The target is a glyoxalase/bleomycin resistance protein/dioxygenase from Chlamydiia.

Target sequence: MNQVVHFEIPVDDMEAAKEFYSIFGWDLIDMPEMGYIGVRTTAVDENRMPKEPGAINGGMMKRTDDVKAPVIAIQVDSVDTFIKKVIANGGKLIMPKVEIPNMGYYAYIADPQGNVLGLWESMR

Starting minibinder sequence: MTEEELKEKIEELKERAKNPEEIPEVVDEIIELLAEFVLEQFGKEFNFVLVQVIAKLRKLKEENS

Backbone model:
């Protein structure tokens, strides 16, 4: 079973986004050098994993042509394999596999209805 | 490494990238440097921070290879 492990919210104005999302009490970790805001919706443990069952943490970043709406990311055993499965089942590749050195691989795909989703393969 | 050390190393790499022949190697070095910094500062909690940046850098490398 492939779990949802991350979410992304594209934003146009980072400061306005921080102000708006403060209403949910999220912990926002600003990384301006990376153009990114880390989002904790729940506390993390000593290994920086969500403490609450079923909770996920996420991020906010500037809107792009690839990511125009909120995205969930699905953990998979192989990004390469799941890109092929997505295409064979009426989806499409939006952003090719990207390696994040020593951490994992990520891709954006679209389902047949045009919803963009992330695929994440962790290196363990 | 500190954020200031990261900025300093990035500036040195940007100077090298003014020579287009250096761009593919500079891209690889920037990606490794950023990944090391993120892993060291945040662990794997925010490993997704680099997805968009790395995607853009890979495209630049391909355009100059």

All structures and effects on binding here are computational predictions, not measurements.

## V51W and I54K

As for V51W with I54K, the binder is predicted to end up binding far worse. In the parent, the starting design, Val51 and Ile54 of helix 3 cover target Met95 and Tyr106, and Val98 and Ile100, respectively. The mutant cannot be placed reliably. Added bulk or charge may disrupt this hydrophobic patch, and neither swap is kept.

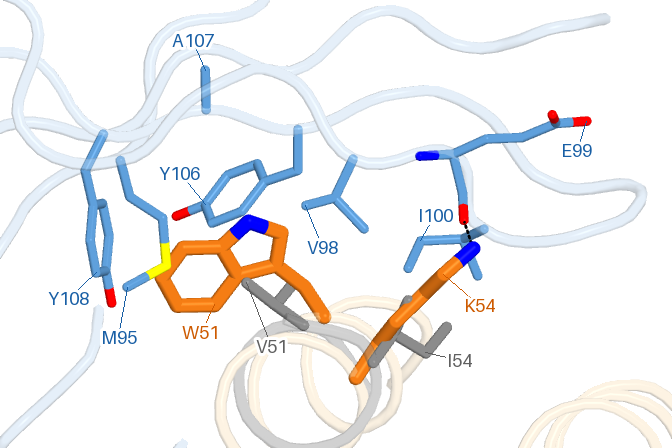
V51W and I54K near target Met95, Val98, Ile100 and Tyr106, with old side chains gray, new ones orange and target residues blue. Each close-up shows one of several predicted models, with close polar atoms joined by dashes; the description keeps to bonds found in a majority of the models.

## A35S, V49A and V53P

The predicted outcome for A35S, V49A and V53P, compared with the parent, is a gain in binding. Binder Ser35 still meets target Pro101, and Ala49 still meets target Met31, Met34 and Tyr36. Binder Pro53 rests against target Met34, which valine only grazed. A closer fit around that methionine may help, though no swap is isolated. This mutant becomes the parent.

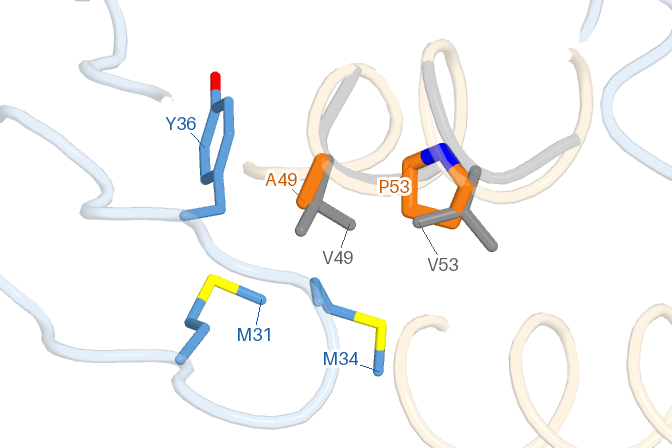
V49A and V53P beside target Met31, Met34 and Tyr36.

## K44E and N47A

Modelling K44E with N47A suggests better binding to the target. Early in helix 3, Glu44 replaces a scarcely engaged lysine, lying against target Met103 and forming a salt bridge with Arg124. Binder Ala47 keeps target Met103 and Trp120 and adds Ile100. Charge pairing and removal of an amide from hydrophobic surroundings could both contribute. Both swaps are carried forward.

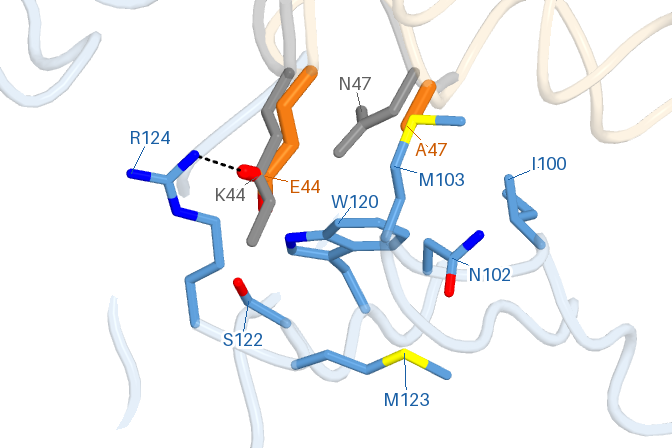
K44E and N47A among target Ile100, Met103, Trp120 and Arg124.

## E45R and R58E

Should E45R and R58E be adopted, the target is expected to be held about equally tightly. Binder Glu45 forms salt bridges with target Arg40 and Arg48, whereas arginine leans on Arg48 and Met49. Binder position 58 loses only glancing contacts. The bridges seem dispensable, and the parent stays.

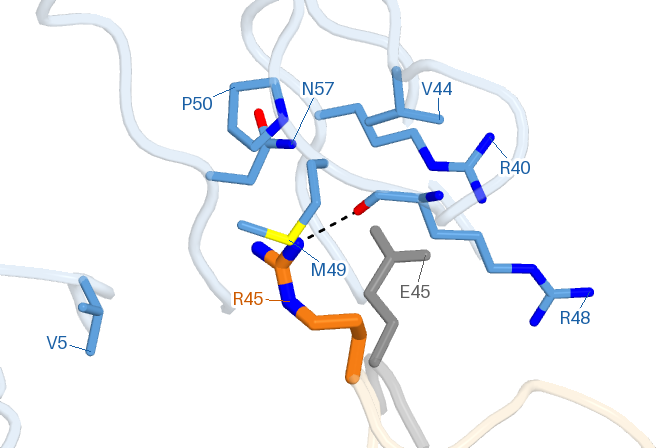
E45R near target Arg40, Arg48 and Met49.

## F48P

Under F48P, predicted binding is better. Proline retains the phenylalanine's contacts with target His6 and Tyr106 but gives up Trp120, while binder Lys7 and Ile10 settle against target Glu33. Proline is often accommodated near the start of a helix, and its compact, rigid ring may help seat helix 3. The swap joins the parent.

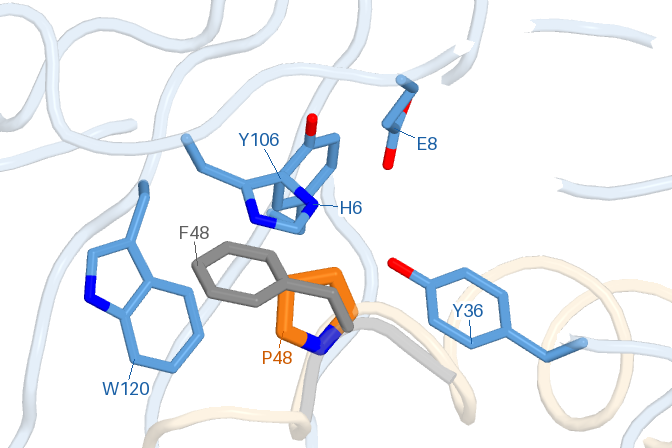
F48P beside target His6, Tyr106 and Trp120.

## E36D, E44P and F46K

As for E36D, E44P and F46K, the modelled binder ends up binding about as well as before. Binder Lys46 trades packing with target Ile29 and Met31 for hydrogen bonds to the backbone of Val39 and Gly58, close to the like-charged Arg40. Binder Pro44 loses a hydrogen bond to target Ser122, and Asp36 hardly reaches the target. Gains and losses may cancel, and the parent stands.

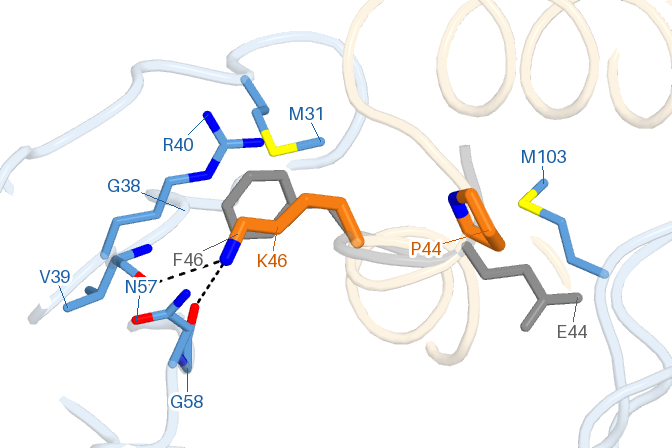
F46K and E44P with target Val39, Arg40, Gly58 and Met103.

## L6K, I31V and P48D

Against the parent, the computed result of L6K, I31V and P48D is a loss of binding. Binder position 6 lets go of target Glu33, while Val31 keeps target Pro101. Binder Asp48 hydrogen-bonds to target His6 and Tyr36 but approaches Glu8, so repulsion may offset those bonds. The swaps are dropped.

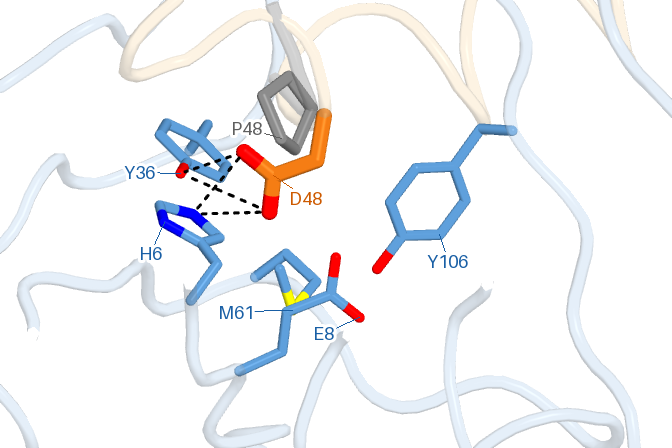
P48D near target His6, Glu8 and Tyr36.

## F46M

Modelling F46M suggests essentially unchanged binding. Methionine keeps target Met31 and Gly38 but lacks the ring's contacts with Ile29 and Arg40. A flexible hydrophobic chain apparently suffices at this helix 3 position. The parent retains phenylalanine.

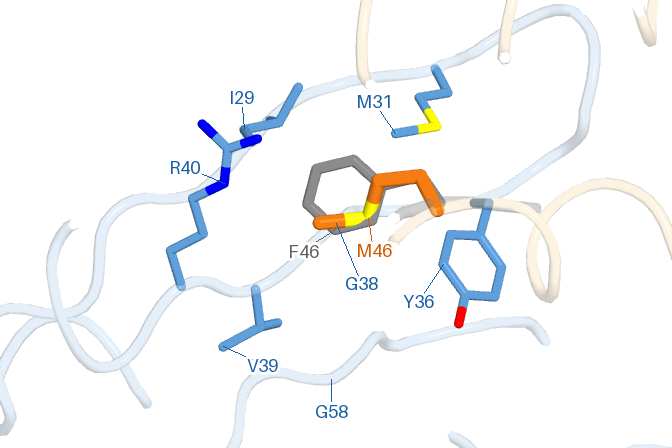
F46M beside target Ile29, Met31, Gly38 and Arg40.

## F42Y

Should F42Y be adopted, the target is predicted to be held more weakly. Either ring, at the end of helix 2, lies against target Ile29 and Met31, and the backbone hydrogen bond to Arg48 persists. These local contacts do not explain the loss, although binder Leu6 and Ile10 slip from target Glu33. The hydroxyl may be costly in a hydrophobic spot, and the parent keeps Phe42.

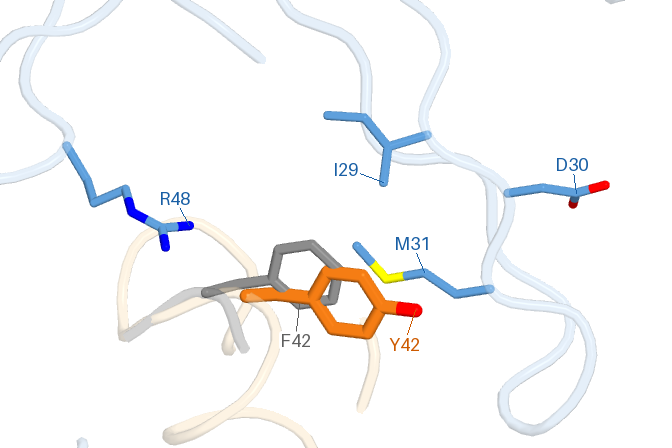
F42Y beside target Ile29, Met31 and Arg48.

## E45P

Under E45P, computed binding is about the same. Proline surrenders the salt bridge to target Arg40 but stays against Arg48, again suggesting that this binder position needs no negative charge. The parent is unchanged.

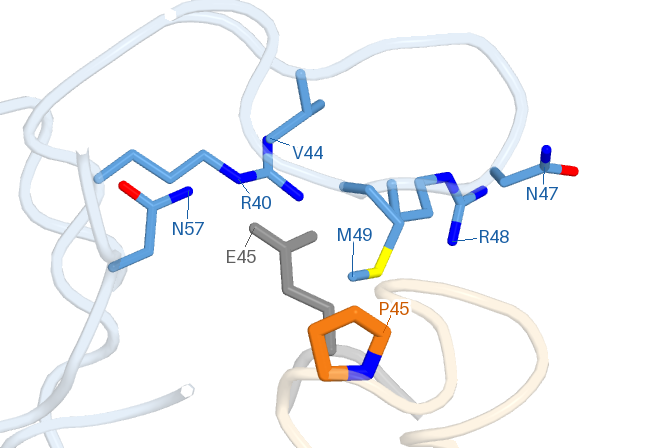
E45P near target Arg40 and Arg48.

## V27A

As for V27A, the binder is predicted to bind about as well as before. Neither side chain at this helix 2 position makes lasting contact with the target, which fits the neutral result. The swap is not kept.

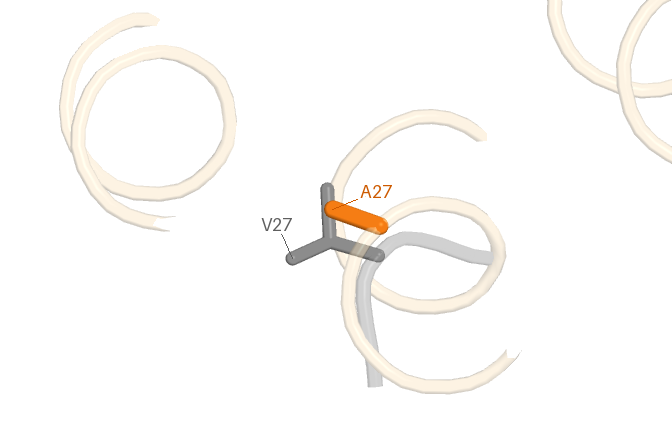
V27A, with no target residue near enough to draw.

## L34G, S35P and F46R

The predicted outcome for L34G, S35P and F46R, relative to the parent, is a large loss. Binder Arg46 hydrogen-bonds to the backbone of target Gly58, but loses Ile29 and sits near Arg40. Lysine was tolerated here in another combination, so charge alone is an unlikely explanation. Adjacent glycine and proline may destabilize helix 2. All are discarded.

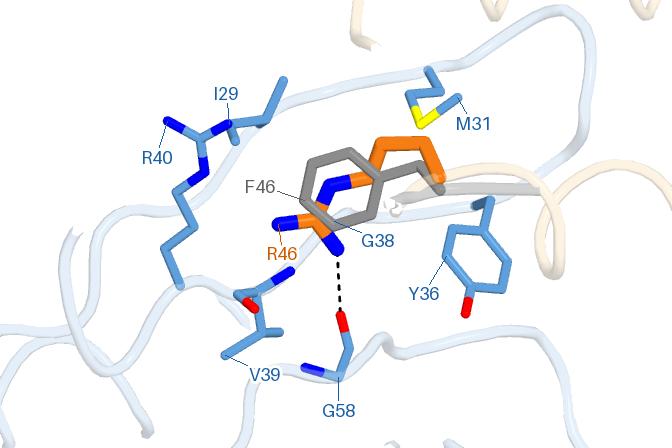
F46R near target Ile29, Arg40 and Gly58.

## I31Y, F46V and A49V

Modelling I31Y, F46V and A49V suggests far poorer binding. In the parent, Ile31 meets target Pro101, Phe46 covers the patch around target Met31, and Ala49 meets target Met34 and Tyr36. These size changes may spoil the fit, but with no dependable bound structure the cause remains open. The parent stays.

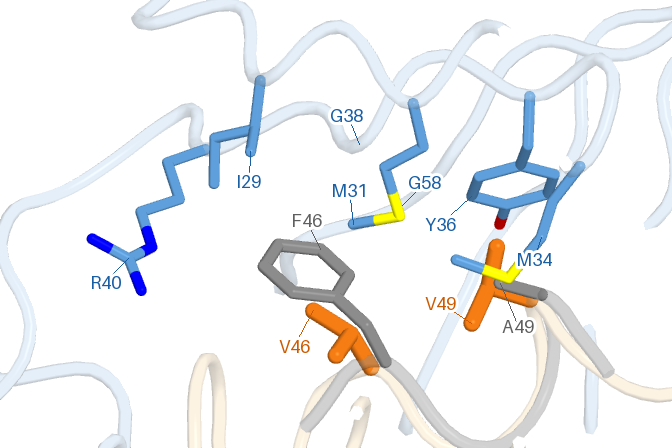
F46V and A49V with target Ile29, Met31, Met34 and Tyr36.

## A47W

Should A47W be adopted, a weaker hold on the target is expected. The binder's alanine nestles among target Ile100, Met103 and Trp120. Tryptophan reaches Tyr106 instead of Ile100, and binder Gln41 loses its backbone hydrogen bond to target Arg48. The large ring probably shifts the binder, and Ala47 is retained.

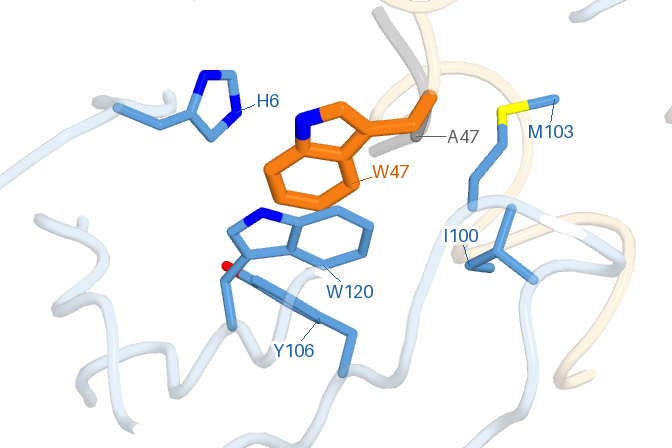
A47W among target Ile100, Met103, Tyr106 and Trp120.

## E3Q and E45P

Under E3Q with E45P, predicted binding is essentially unaffected. In helix 1, Gln3 replaces a like-charge encounter with target Glu33 by a hydrogen bond, while binder Pro45 forgoes the bridge to target Arg40. Since E45P alone is neutral, relieving the repulsion seems to offer little. Neither swap is kept.

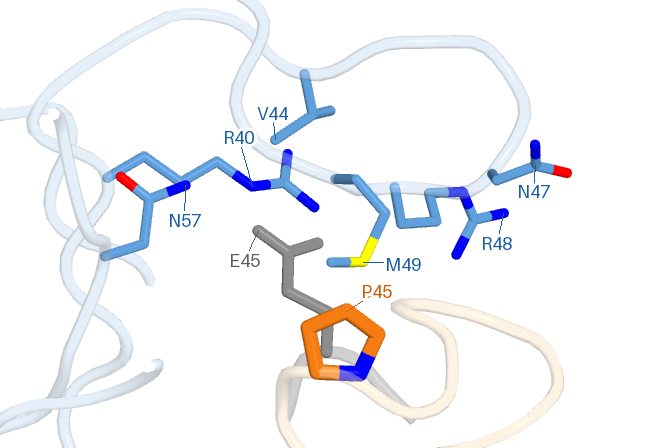
E45P beside target Arg40, Val44 and Arg48.

## S35Y, F42Y and A55F

As for S35Y, F42Y and A55F, the modelled binder ends up binding far worse. Its Tyr35 adds target Asn102, its Tyr42 hydrogen-bonds to target Glu33, and its Phe55 presses on target Met95 and Val98. However, binder Leu6, Lys7 and Ile10 all leave Glu33. F42Y is unfavorable alone, and the other enlargements may compound its effect. The parent stands.

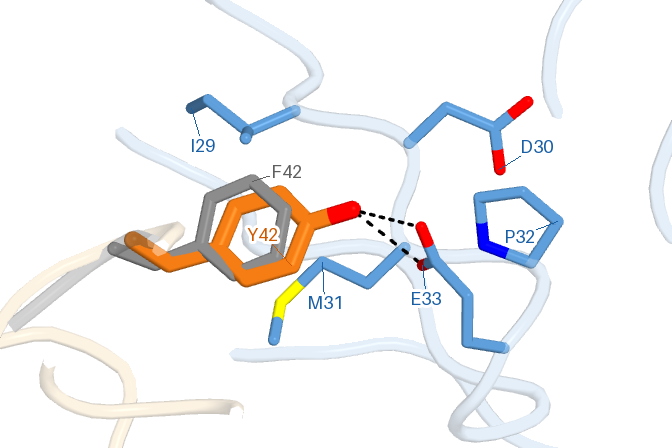
F42Y near target Ile29, Met31 and Glu33, with the old binder superimposed on the new pose.

## E3Q and F42Y

Compared with the parent, E3Q with F42Y gives a predicted loss of binding. Binder Gln3 touches target Glu33 and Tyr42 hydrogen-bonds to it, but binder Lys7 and Ile10 withdraw. Given its effect alone, the tyrosine is the likelier cause. Both swaps are dropped.

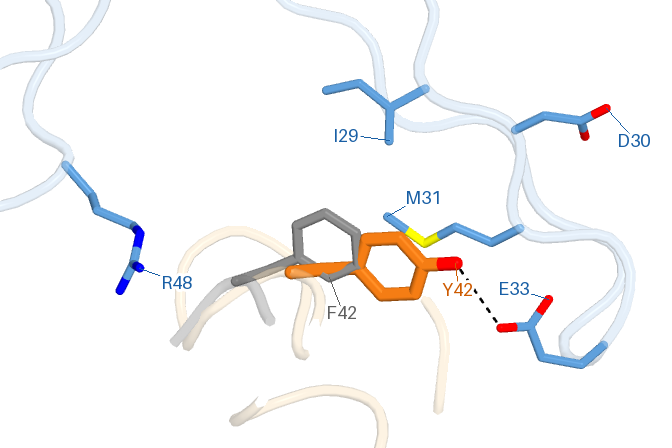
F42Y with target Ile29, Met31, Glu33 and Arg48.

## S35D, E45D and P48T

Modelling S35D, E45D and P48T suggests poorer binding. Binder Asp35 gains a hydrogen bond to target Asn102, Asp45 preserves the bridge to target Arg40, and Thr48 adds hydrogen bonds to target His6 and Tyr36. The new bonds may not repay the loss of hydration or of proline's rigidity, though no swap is isolated. None is carried forward.

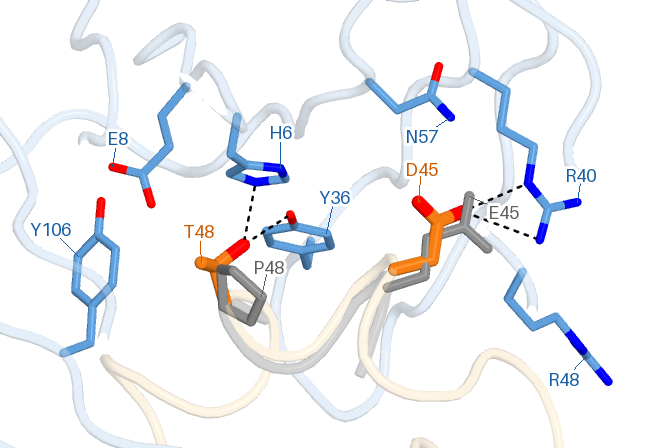
P48T and E45D near target His6, Tyr36 and Arg40.

## Q41F, F46Y and R58L

Should Q41F, F46Y and R58L be adopted, the target is expected to be held more weakly. Binder Tyr46 retains most of the ring's packing and hydrogen-bonds to target Arg40. Binder positions 41 and 58, however, lose backbone-mediated hydrogen bonds with target Arg48 and Glu99, and their hydrophobic replacements find no stable partner. Those losses may contribute, and the parent stays.

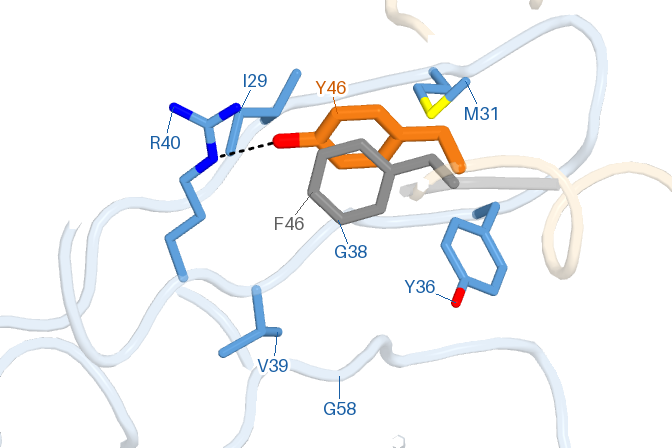
F46Y beside target Ile29, Met31, Gly38 and Arg40.

## What the target favors

The best design carries A35S, K44E, N47A, F48P, V49A and V53P, and is predicted to bind far better than the start, with a confidently modelled interface.

Final sequence: MTEEELKEKIEELKERAKNPEEIPEVVDEIIELLSEFVLEQFGEEFAPALVQPIAKLRKLKEENS

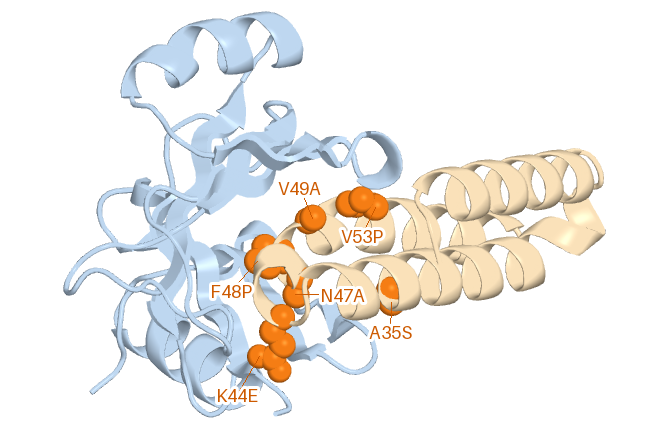
The final complex, with the target pale blue, the binder pale orange and side chains that differ from the start as orange spheres.

The predictions favor a largely hydrophobic interface carried by binder helices 2 and 3. Binder Phe42 and Phe46 cover target Ile29 and Met31. Position 42 prefers phenylalanine to tyrosine, while 46 also accepts methionine and, in one combination, lysine. Binder Val51 and Ile54 supply aliphatic packing around target Met95, Val98 and Ile100.

At the center, compact binder residues are favored: Ala47 against target Met103 and Trp120, Pro48 against His6 and Tyr106, and Ala49 and Pro53 against Met34. Of the retained swaps, only F48P shows its benefit in isolation. At the edge, binder Glu44 hydrogen-bonds to target Ser122, whereas the salt bridge from binder Glu45 appears optional.

The predictions disfavor tryptophan at binder position 47. Less certainly, because the swaps come in groups, they disfavor bulk at 51 with charge at 54, aspartate or threonine at 48, and glycine with proline inside helix 2. Extra hydrogen bonds repeatedly bring no predicted gain, so close fit appears to matter more.